Interviewer: The target is the HK97-gp10 family putative phage morphogenesis protein from Holdemanella, with the sequence: MRVQIEGLAEMKKALTKKKVAVEKVASAVAKAGEKAEQTAKNLVPKDSGDLRDSIQHRFASGGKTIFIEALAKNKKGVEYAQYVEFGTKKHGDAQPFMRPAQSLGKKVLIEECKKLVETK

The starting nanobody, numbered sequentially along the chain, is: QVQLVESGGGSVQAGGSLRLSCAASGSIFDIIAMGWYRQAPGKQRELVAAIKIGDYTNYADFVKGRFTISRDNAKNTVYLQMNSLKPEDTAVYYCKALVALSLSSVDDYDYWGQGTQVTVSS

Predicted structure:
């Protein structure tokens, strides 16, 4: 399962207007990714050690996009994070960890970008 | 430091209702999740209900639609509305919160309340 951390598009106009350095924007994106990854690890069901260990952040599109991923596979080689996240009628109620982490990552990214804009 | 203060416990007759509250105070960037756990004498502490950022909720199977978790973000407060109470719901109810303290820390931290007694008489 993969979710994209959003919020950079909302801040791009302000960052460009204030001429914020690309390296500082990249640092803000990285902080948001690191925070969201750790939050997803803290929210995932504790008896799902393999699922927790498979949680990572990844840059894509030449560093313009950041994802949080949960890549653990069952014995049949199938990724199963979505069954935990959304639940199934047979396997129990939803235990969201990826979408809450995505929401926190967006808040962090926006706040870090606001700090960059306000400094300059 | 973050502190959780529970209230709303007490004694009721079977079929009655109670509303538990848990207020978080301290230096907080955001509350990632809040929830309720319960522990009856001689039993292990068990999840009752949780609410996460984005208003995602989950409930233990034994709740069966009788309890509703909600939050008031302006007050950093979570509520547990408990309806159709049964004697087996008798326990100490604990609030738990997972907290992001600051933007500068990657870590999140768990905090527990002291517990509030719920007693359901037949």
């Amino acid at each position: 399962m993969r979710v994209q951390i959003e919020g950079l598009a909302e801040m791009k106009k302000a960052l460009t207007k204030k001429k914020v350095a690309v390296e500082k924007v990249a640092s803000a994106v990285a902080k948001a990714g690191e925070k969201a990854e750790q939050t997803a690890k803290n929210l995932v069901p504790k008896d799902s050690g393999d699922l927790r260990d498979s949680i990572q952040h990844r840059f894509a599109s030449g560093g313009k996009t950041i994802f949080i991923e949960a890549l653990a596979k069952n014995k049949k080689g199938v990724e199963y994070a979505q069954y935990v996240e959304f639940g199934t009628k047979k396997h129990g109620d939803a235990q969201p960890f990826m979408r809450p982490a995505q929401s926190l990552g967006k808040k962090v990214l926006i706040e870090e970008c606001k700090k960059l804009v306000e400094t300059k | 430091q973050v502190q959780l203060v529970e209230s709303g416990g007490g004694s009721v007759q079977a079929g009655g209702s109670l509303r538990l509250s848990c207020a978080a105070s301290g230096s907080i960037f955001d509350i990632i999740a809040m929830g309720w756990y319960r522990q009856a004498p001689g039993k292990q502490r068990e999840l009752v209900a949780a609410i996460k950022i984005g208003d995602y909720t989950n409930y233990a199977d034994f709740v069966k639609g009788r309890f509703t978790i909600s939050r008031d973000n302006a007050k950093n407060t979570v509520y547990l509305q408990m309806n159709s109470l049964k004697p087996e719901d008798t326990a100490v109810y604990y609030c738990k919160a997972l907290v992001a303290l600051s933007l500068s820390s990657v870590d999140d931290y768990d905090y527990w309340g002291q517990g509030t007694q719920v007693t359901v008489s037949s």

Designer: All structures and outcomes here are computed predictions, not measurements.

Interviewer: The first mutant is L98F. The binder's L98, in CDR3, rests against the target's L43. What happens?

Designer: It is expected to be a much weaker binder. F98 touches the target's N42 as well as L43, but the binder's V106 and D107 lose their backbone hydrogen bonds to the target's K35. The larger ring may push the loop out of position.

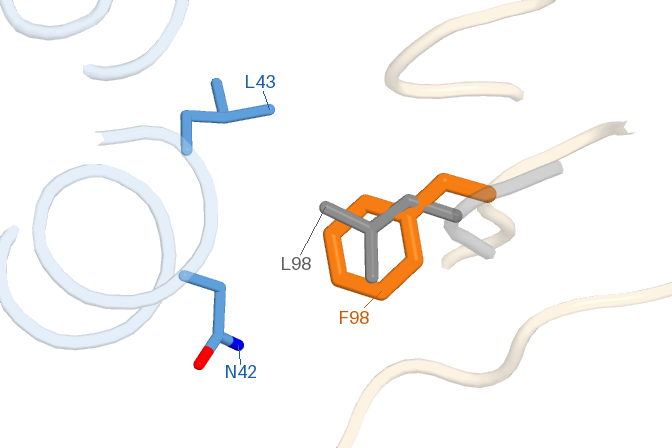
L98F beside the target's N42 and L43, with the old side chain gray, the new one orange and target residues blue. Only one of the repeated predictions is pictured each time, with dashes for its possible hydrogen bonds; some don't hold up in repeat predictions, and the text doesn't count them.

Interviewer: What about D107V, at the CDR3 aspartate whose backbone hydrogen-bonds to the target's K35?

Designer: The prediction is a weaker binder. V107 only grazes K35, although the binder's L103 gains contact with the target's E112 and K115. Valine has the same backbone groups, so the loop probably shifts, and a greasy side chain may suit this polar patch less well.

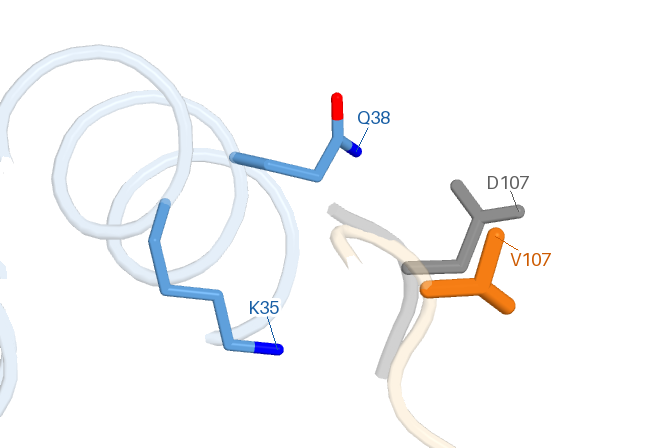
D107V with the target's K35 and Q38.

Interviewer: In CDR2, Y56 lies against the target's P96, R99 and P100. How does Y56F fare?

Designer: Expected binding is about the same, so tyrosine stays. Phenylalanine keeps those contacts, which suggests that the ring does the work against the prolines and the hydroxyl adds little.

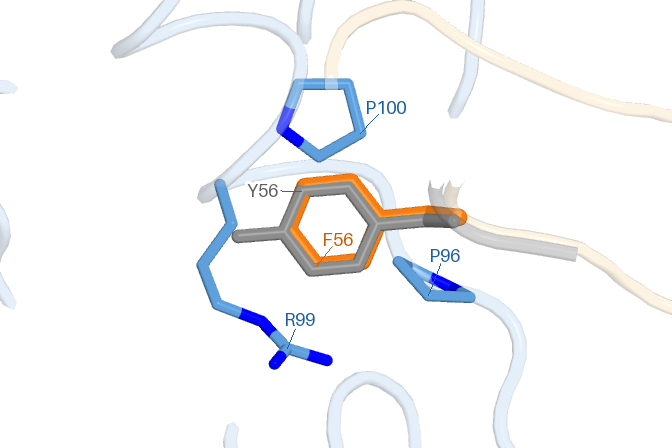
Y56F with the target's P96, R99 and P100.

Interviewer: And A100L? That CDR3 alanine hardly reaches the target's K35.

Designer: No real change is predicted, and it is not kept. L100 reaches the target's L104, and the binder's D107 gains a hydrogen bond to the target's N42. However, the binder's L103 loses the target's E111, and its V106 lets go of K35 and Q38. Gains and losses appear to cancel.

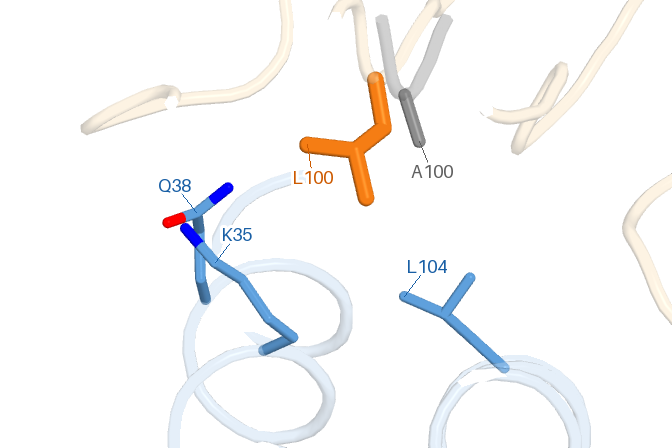
A100L with the target's K35, Q38 and L104.

Interviewer: S105T adds a methyl group to a CDR3 serine whose backbone bonds to the target's K35. Does that matter?

Designer: This mutant is expected to be a stronger binder and becomes the best design so far. T105 keeps the bond while the loop rearranges. The binder's S102 gains a backbone bond to K35, and its D107 meets the target's Q38 and N42. Meanwhile, the binder's V106 and D107 lose their backbone bonds to K35, and its D108 loses a salt bridge there. Threonine's branching may favor a better loop shape, but the contacts alone don't explain the gain.

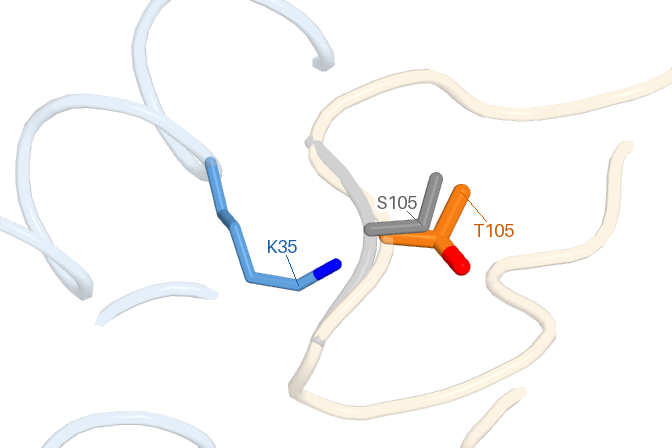
S105T with the target's K35.

Interviewer: On that background comes L98I/S102Y/D107W, all in CDR3. L98 touches the target's L43, S102 bonds to K35 through its backbone, and D107 contacts Q38 and hydrogen-bonds to N42. What follows?

Designer: A far weaker binder is expected. No reliable binding arrangement emerges, so there are no new contacts to read. The added aromatic rings could crowd the loop, but the effect can't be assigned to any one mutation.

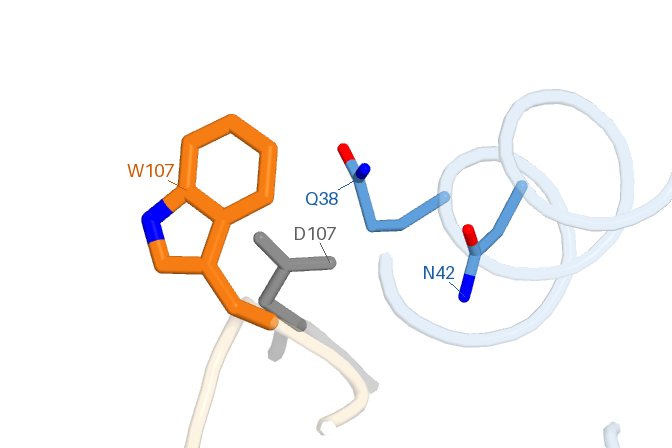
D107W with the target's Q38 and N42.

Interviewer: Next is Y56N/Y59G/T105S. In CDR2, Y56 covers the target's P96, R99 and P100, and Y59 brushes D93. In CDR3, T105 has its backbone bond to the target's K35.

Designer: This combination is expected to be a much weaker binder than the best design so far, and its placement on the target is uncertain. Losing the ring over the prolines is a plausible cause, though glycine may also loosen CDR2, and the helpful threonine is gone too.

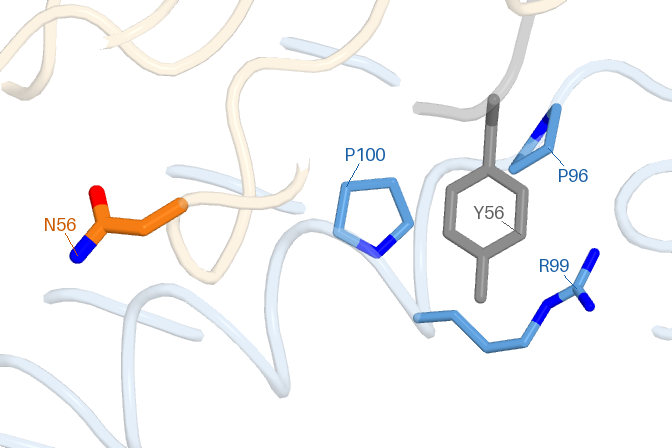
Y56N, laid onto the earlier design's pose, with the target's P96, R99 and P100.

Interviewer: K52, in CDR2, leans on the target's L43 and P100 and hydrogen-bonds to the backbone of P96. What does K52F do?

Designer: It gives what is predicted to be a stronger binder, and F52 joins T105 in the best design so far. The hydrogen bond goes, but the ring sits against L43, P96 and P100. Those side chains are all nonpolar, so they probably suit phenylalanine better than a partly buried charge.

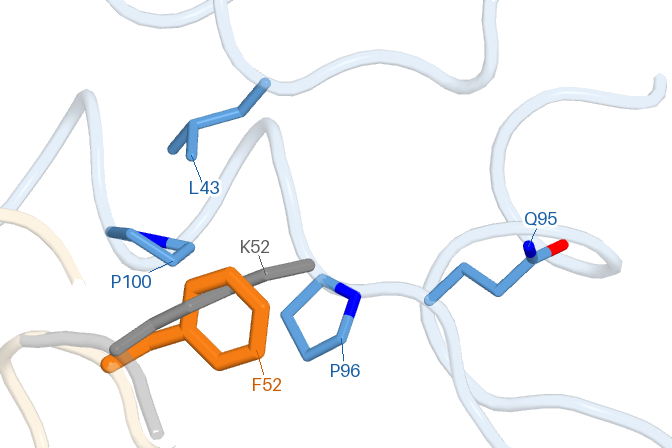
K52F with the target's L43, Q95, P96 and P100.

Interviewer: In this design, CDR3's D108 again forms a salt bridge with the target's K35. It also touches T39 and hydrogen-bonds to T39 and N42. How about D108T?

Designer: Expect a much weaker binder, with no dependable position on the target. Threonine can hydrogen-bond, but it has neither the charge nor the reach of aspartate. The carboxylate likely anchors CDR3 to this polar stretch of helix.

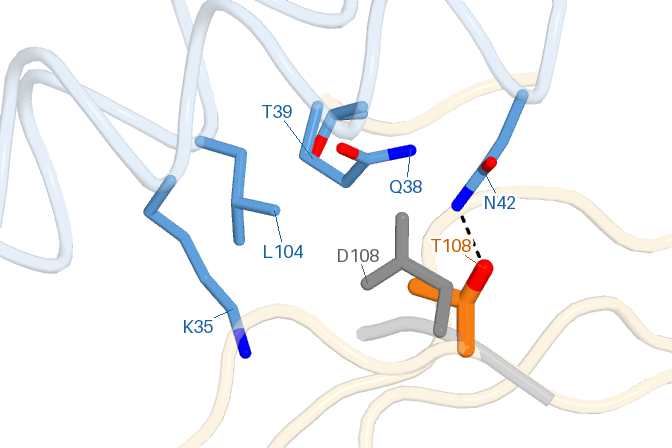
D108T with the target's K35, Q38, T39, N42 and L104.

Interviewer: T57N changes a CDR2 residue that just skims the target's D93, A94 and P96. Any effect?

Designer: The two are expected to bind about equally, and T57 remains. Asparagine makes no consistent contact with the target, so there seems to be little at stake in this swap.

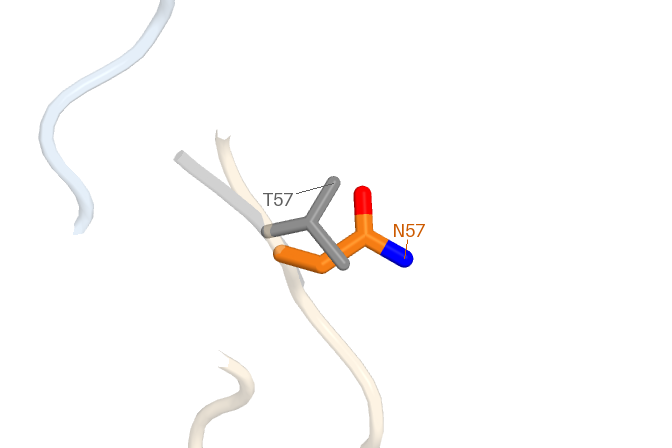
T57N, with no target residue near enough to be drawn.

Interviewer: Over in CDR1, D30 lies against the target's K107 and forms a salt bridge with it. What is predicted for D30N?

Designer: A weaker binder, so aspartate stays. N30 still touches K107, but the salt bridge is gone. Elsewhere, the binder's N58 gains contact with the target's A94, and its D108 no longer rests on T39. Since asparagine has nearly the same shape as aspartate, the missing charge is the likely cause.

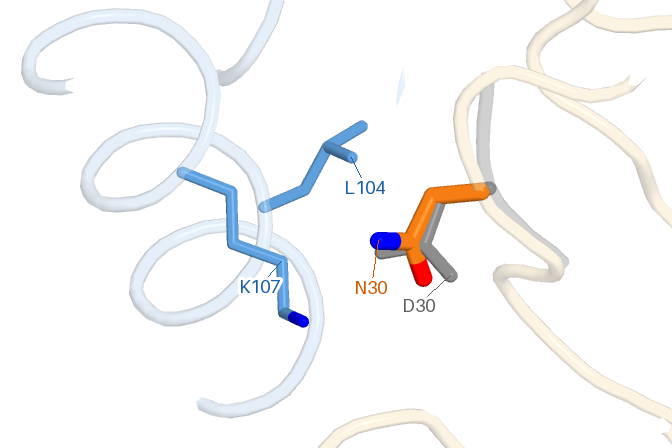
D30N with the target's L104 and K107.

Interviewer: CDR2's Y59 now makes a backbone hydrogen bond to the target's D93. What comes of Y59T?

Designer: Predicted binding holds roughly level, and the mutation is not carried forward. T59 is left with only a glancing contact to D93, suggesting that neither the ring nor that bond contributes much here.

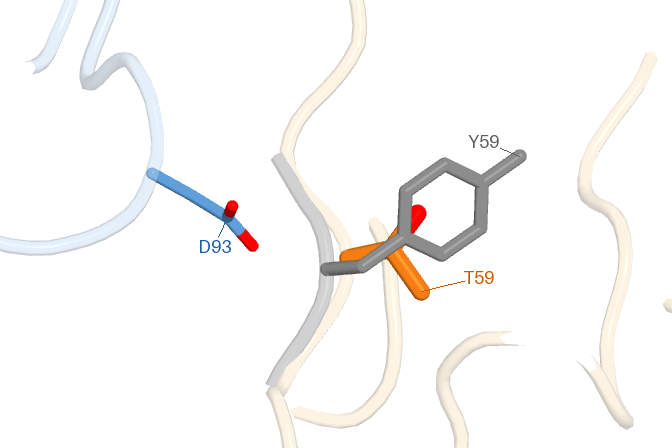
Y59T with the target's D93.

Interviewer: And S104A, where the CDR3 serine scarcely meets the target's K31?

Designer: It should be a comparable binder by the prediction, so serine stays. A104 has no lasting target contact, and the small shifts elsewhere, such as the binder's V106 meeting the target's E34, seem to balance out. The hydroxyl appears dispensable.

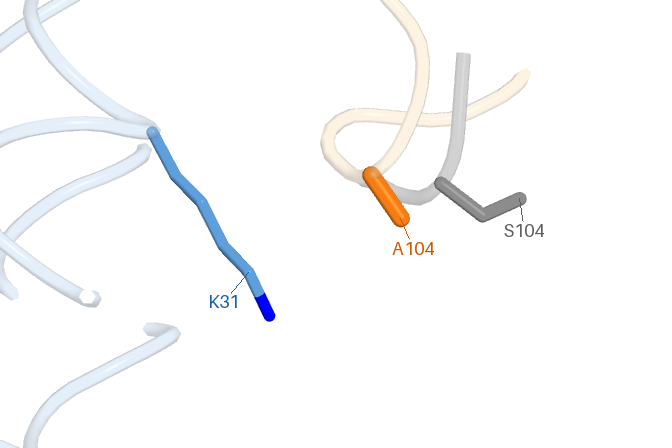
S104A with the target's K31.

Interviewer: Now F29W/Y59K/V106G. CDR1's F29 lies on the target's L104, K107, V108 and E111. CDR2's Y59 has its backbone bond to D93. CDR3's V106 currently touches Q38 and bonds to K35 through its backbone.

Designer: Together they are expected to make a stronger binder, and all three enter the best design so far. W29 keeps the old contacts and adds a hydrogen bond to E111, something the indole NH makes possible. K59 keeps the bond to D93, while G106 makes no stable contact. The binder's S104 takes over a backbone bond to K35 from T105, which now rests on Q38, and the binder's D108 loses its hydrogen bond to T39. The tryptophan's bond, a positive charge near D93 and a more flexible loop could each help, but their shares can't be separated.

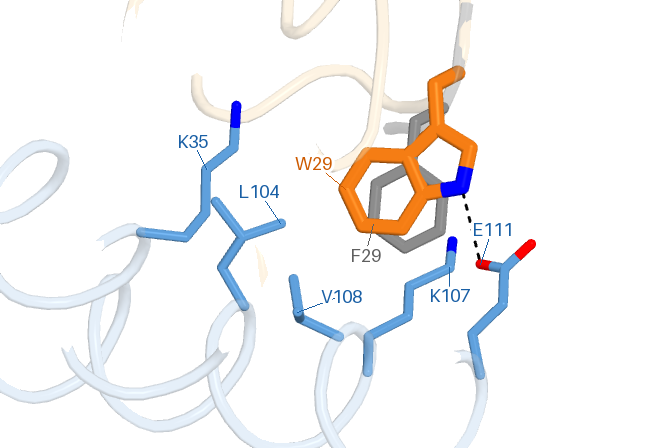
F29W with the target's K35, L104, K107, V108 and E111.

Interviewer: What about W29L/I32L/L103I? W29 has the contacts you just described. I32, also in CDR1, sits on the target's T39, L43 and L104, and CDR3's L103 touches V108 and E111.

Designer: That mutant is expected to be a far weaker binder, and it has no convincing docked position. All three side chains stay hydrophobic, so shape may matter as much as greasiness. One loses its ring and hydrogen-bond donor, and the others move their branch points. Which matters most is unresolved.

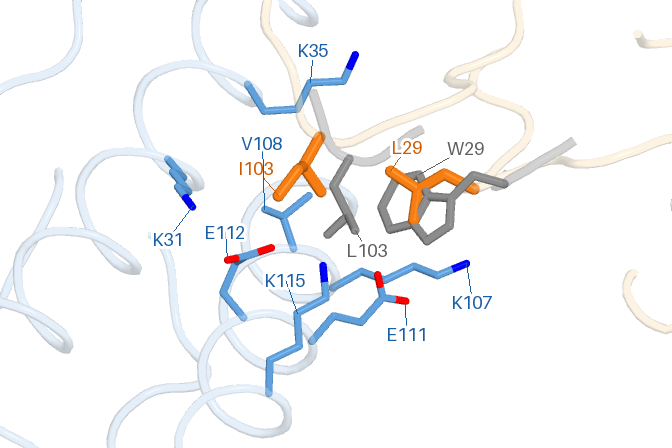
L103I and W29L with the target's K31, K35, K107, V108, E111, E112 and K115.

Interviewer: Then there is W29F/F52I/T105S. W29 bonds to the target's E111 and covers the helix beside it, F52 lies on L43, P96 and P100, and T105 touches Q38.

Designer: Against the best design so far, a weaker binder is expected. F29 keeps the packing without the hydrogen bond, I52 no longer reaches P96, and S105 touches the target's E34 instead of Q38. The binder's K59 also loses its bond to the target's D93, and the framework's D61 sits near that like charge. Several small losses may add up.

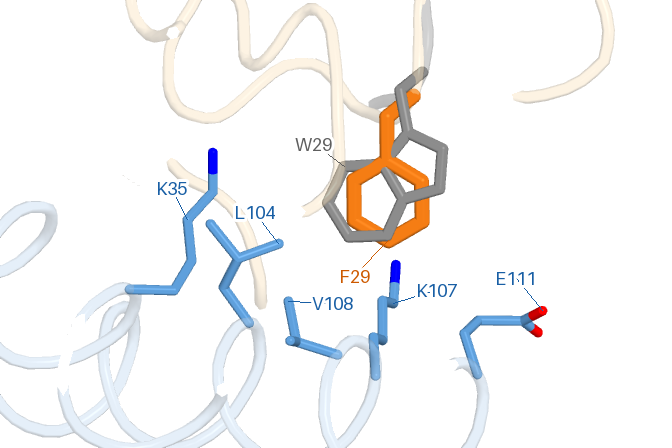
W29F with the target's K35, L104, K107, V108 and E111.

Interviewer: How does Y56W compare, replacing the CDR2 tyrosine over the target's P96, R99 and P100?

Designer: Predicted binding is much weaker, and no trustworthy complex emerges. Since phenylalanine is tolerated here, the site probably accommodates a single ring but not the wider indole.

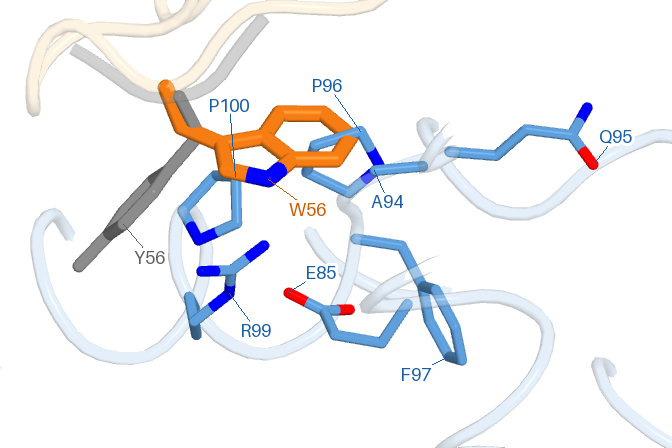
Y56W, laid onto the earlier design's pose, with the target's E85, A94, Q95, P96, F97, R99 and P100.

Interviewer: Which design comes out best overall?

Designer: The one carrying F29W/K52F/Y59K/S105T/V106G. It is expected to be a much stronger binder than the start, and its interface is modelled with confidence. Its sequence is: QVQLVESGGGSVQAGGSLRLSCAASGSIWDIIAMGWYRQAPGKQRELVAAIFIGDYTNKADFVKGRFTISRDNAKNTVYLQMNSLKPEDTAVYYCKALVALSLSTGDDYDYWGQGTQVTVSS

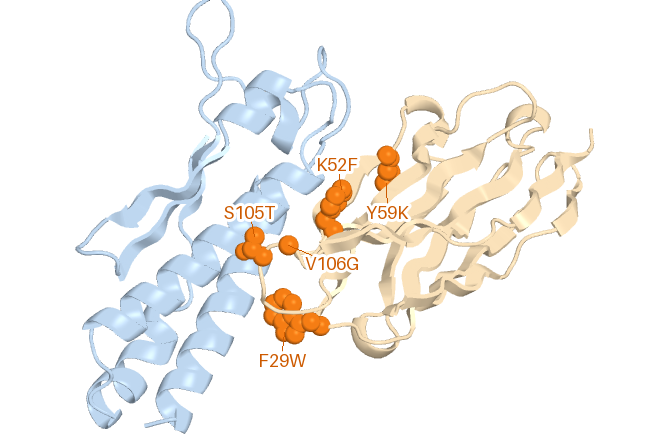
The whole final complex, with the target pale blue, the binder pale orange and side chains that differ from the start as orange spheres.

Interviewer: So what does this target want from a binder?

Designer: The predictions favor close-fitting nonpolar side chains over the target's L43, P96, P100 and L104. On the binder, that means phenylalanine at 52, tyrosine or phenylalanine at 56 and leucine at 98, with I32 and I53 alongside. The binder's W29 and L103 cover the target's V108 and E111, although tryptophan's advantage appears only in combined mutants.

They also favor aspartates at binder positions 30 and 108, facing the target's K107 and K35, and threonine at 105, in a CDR3 that offers its backbone to K35. Binder positions 57, 59 and 104 look more forgiving.

The changes to avoid, by these predictions, are removing either of those negative charges, putting valine at 107, and enlarging the binder's side chains to phenylalanine at 98 or tryptophan at 56.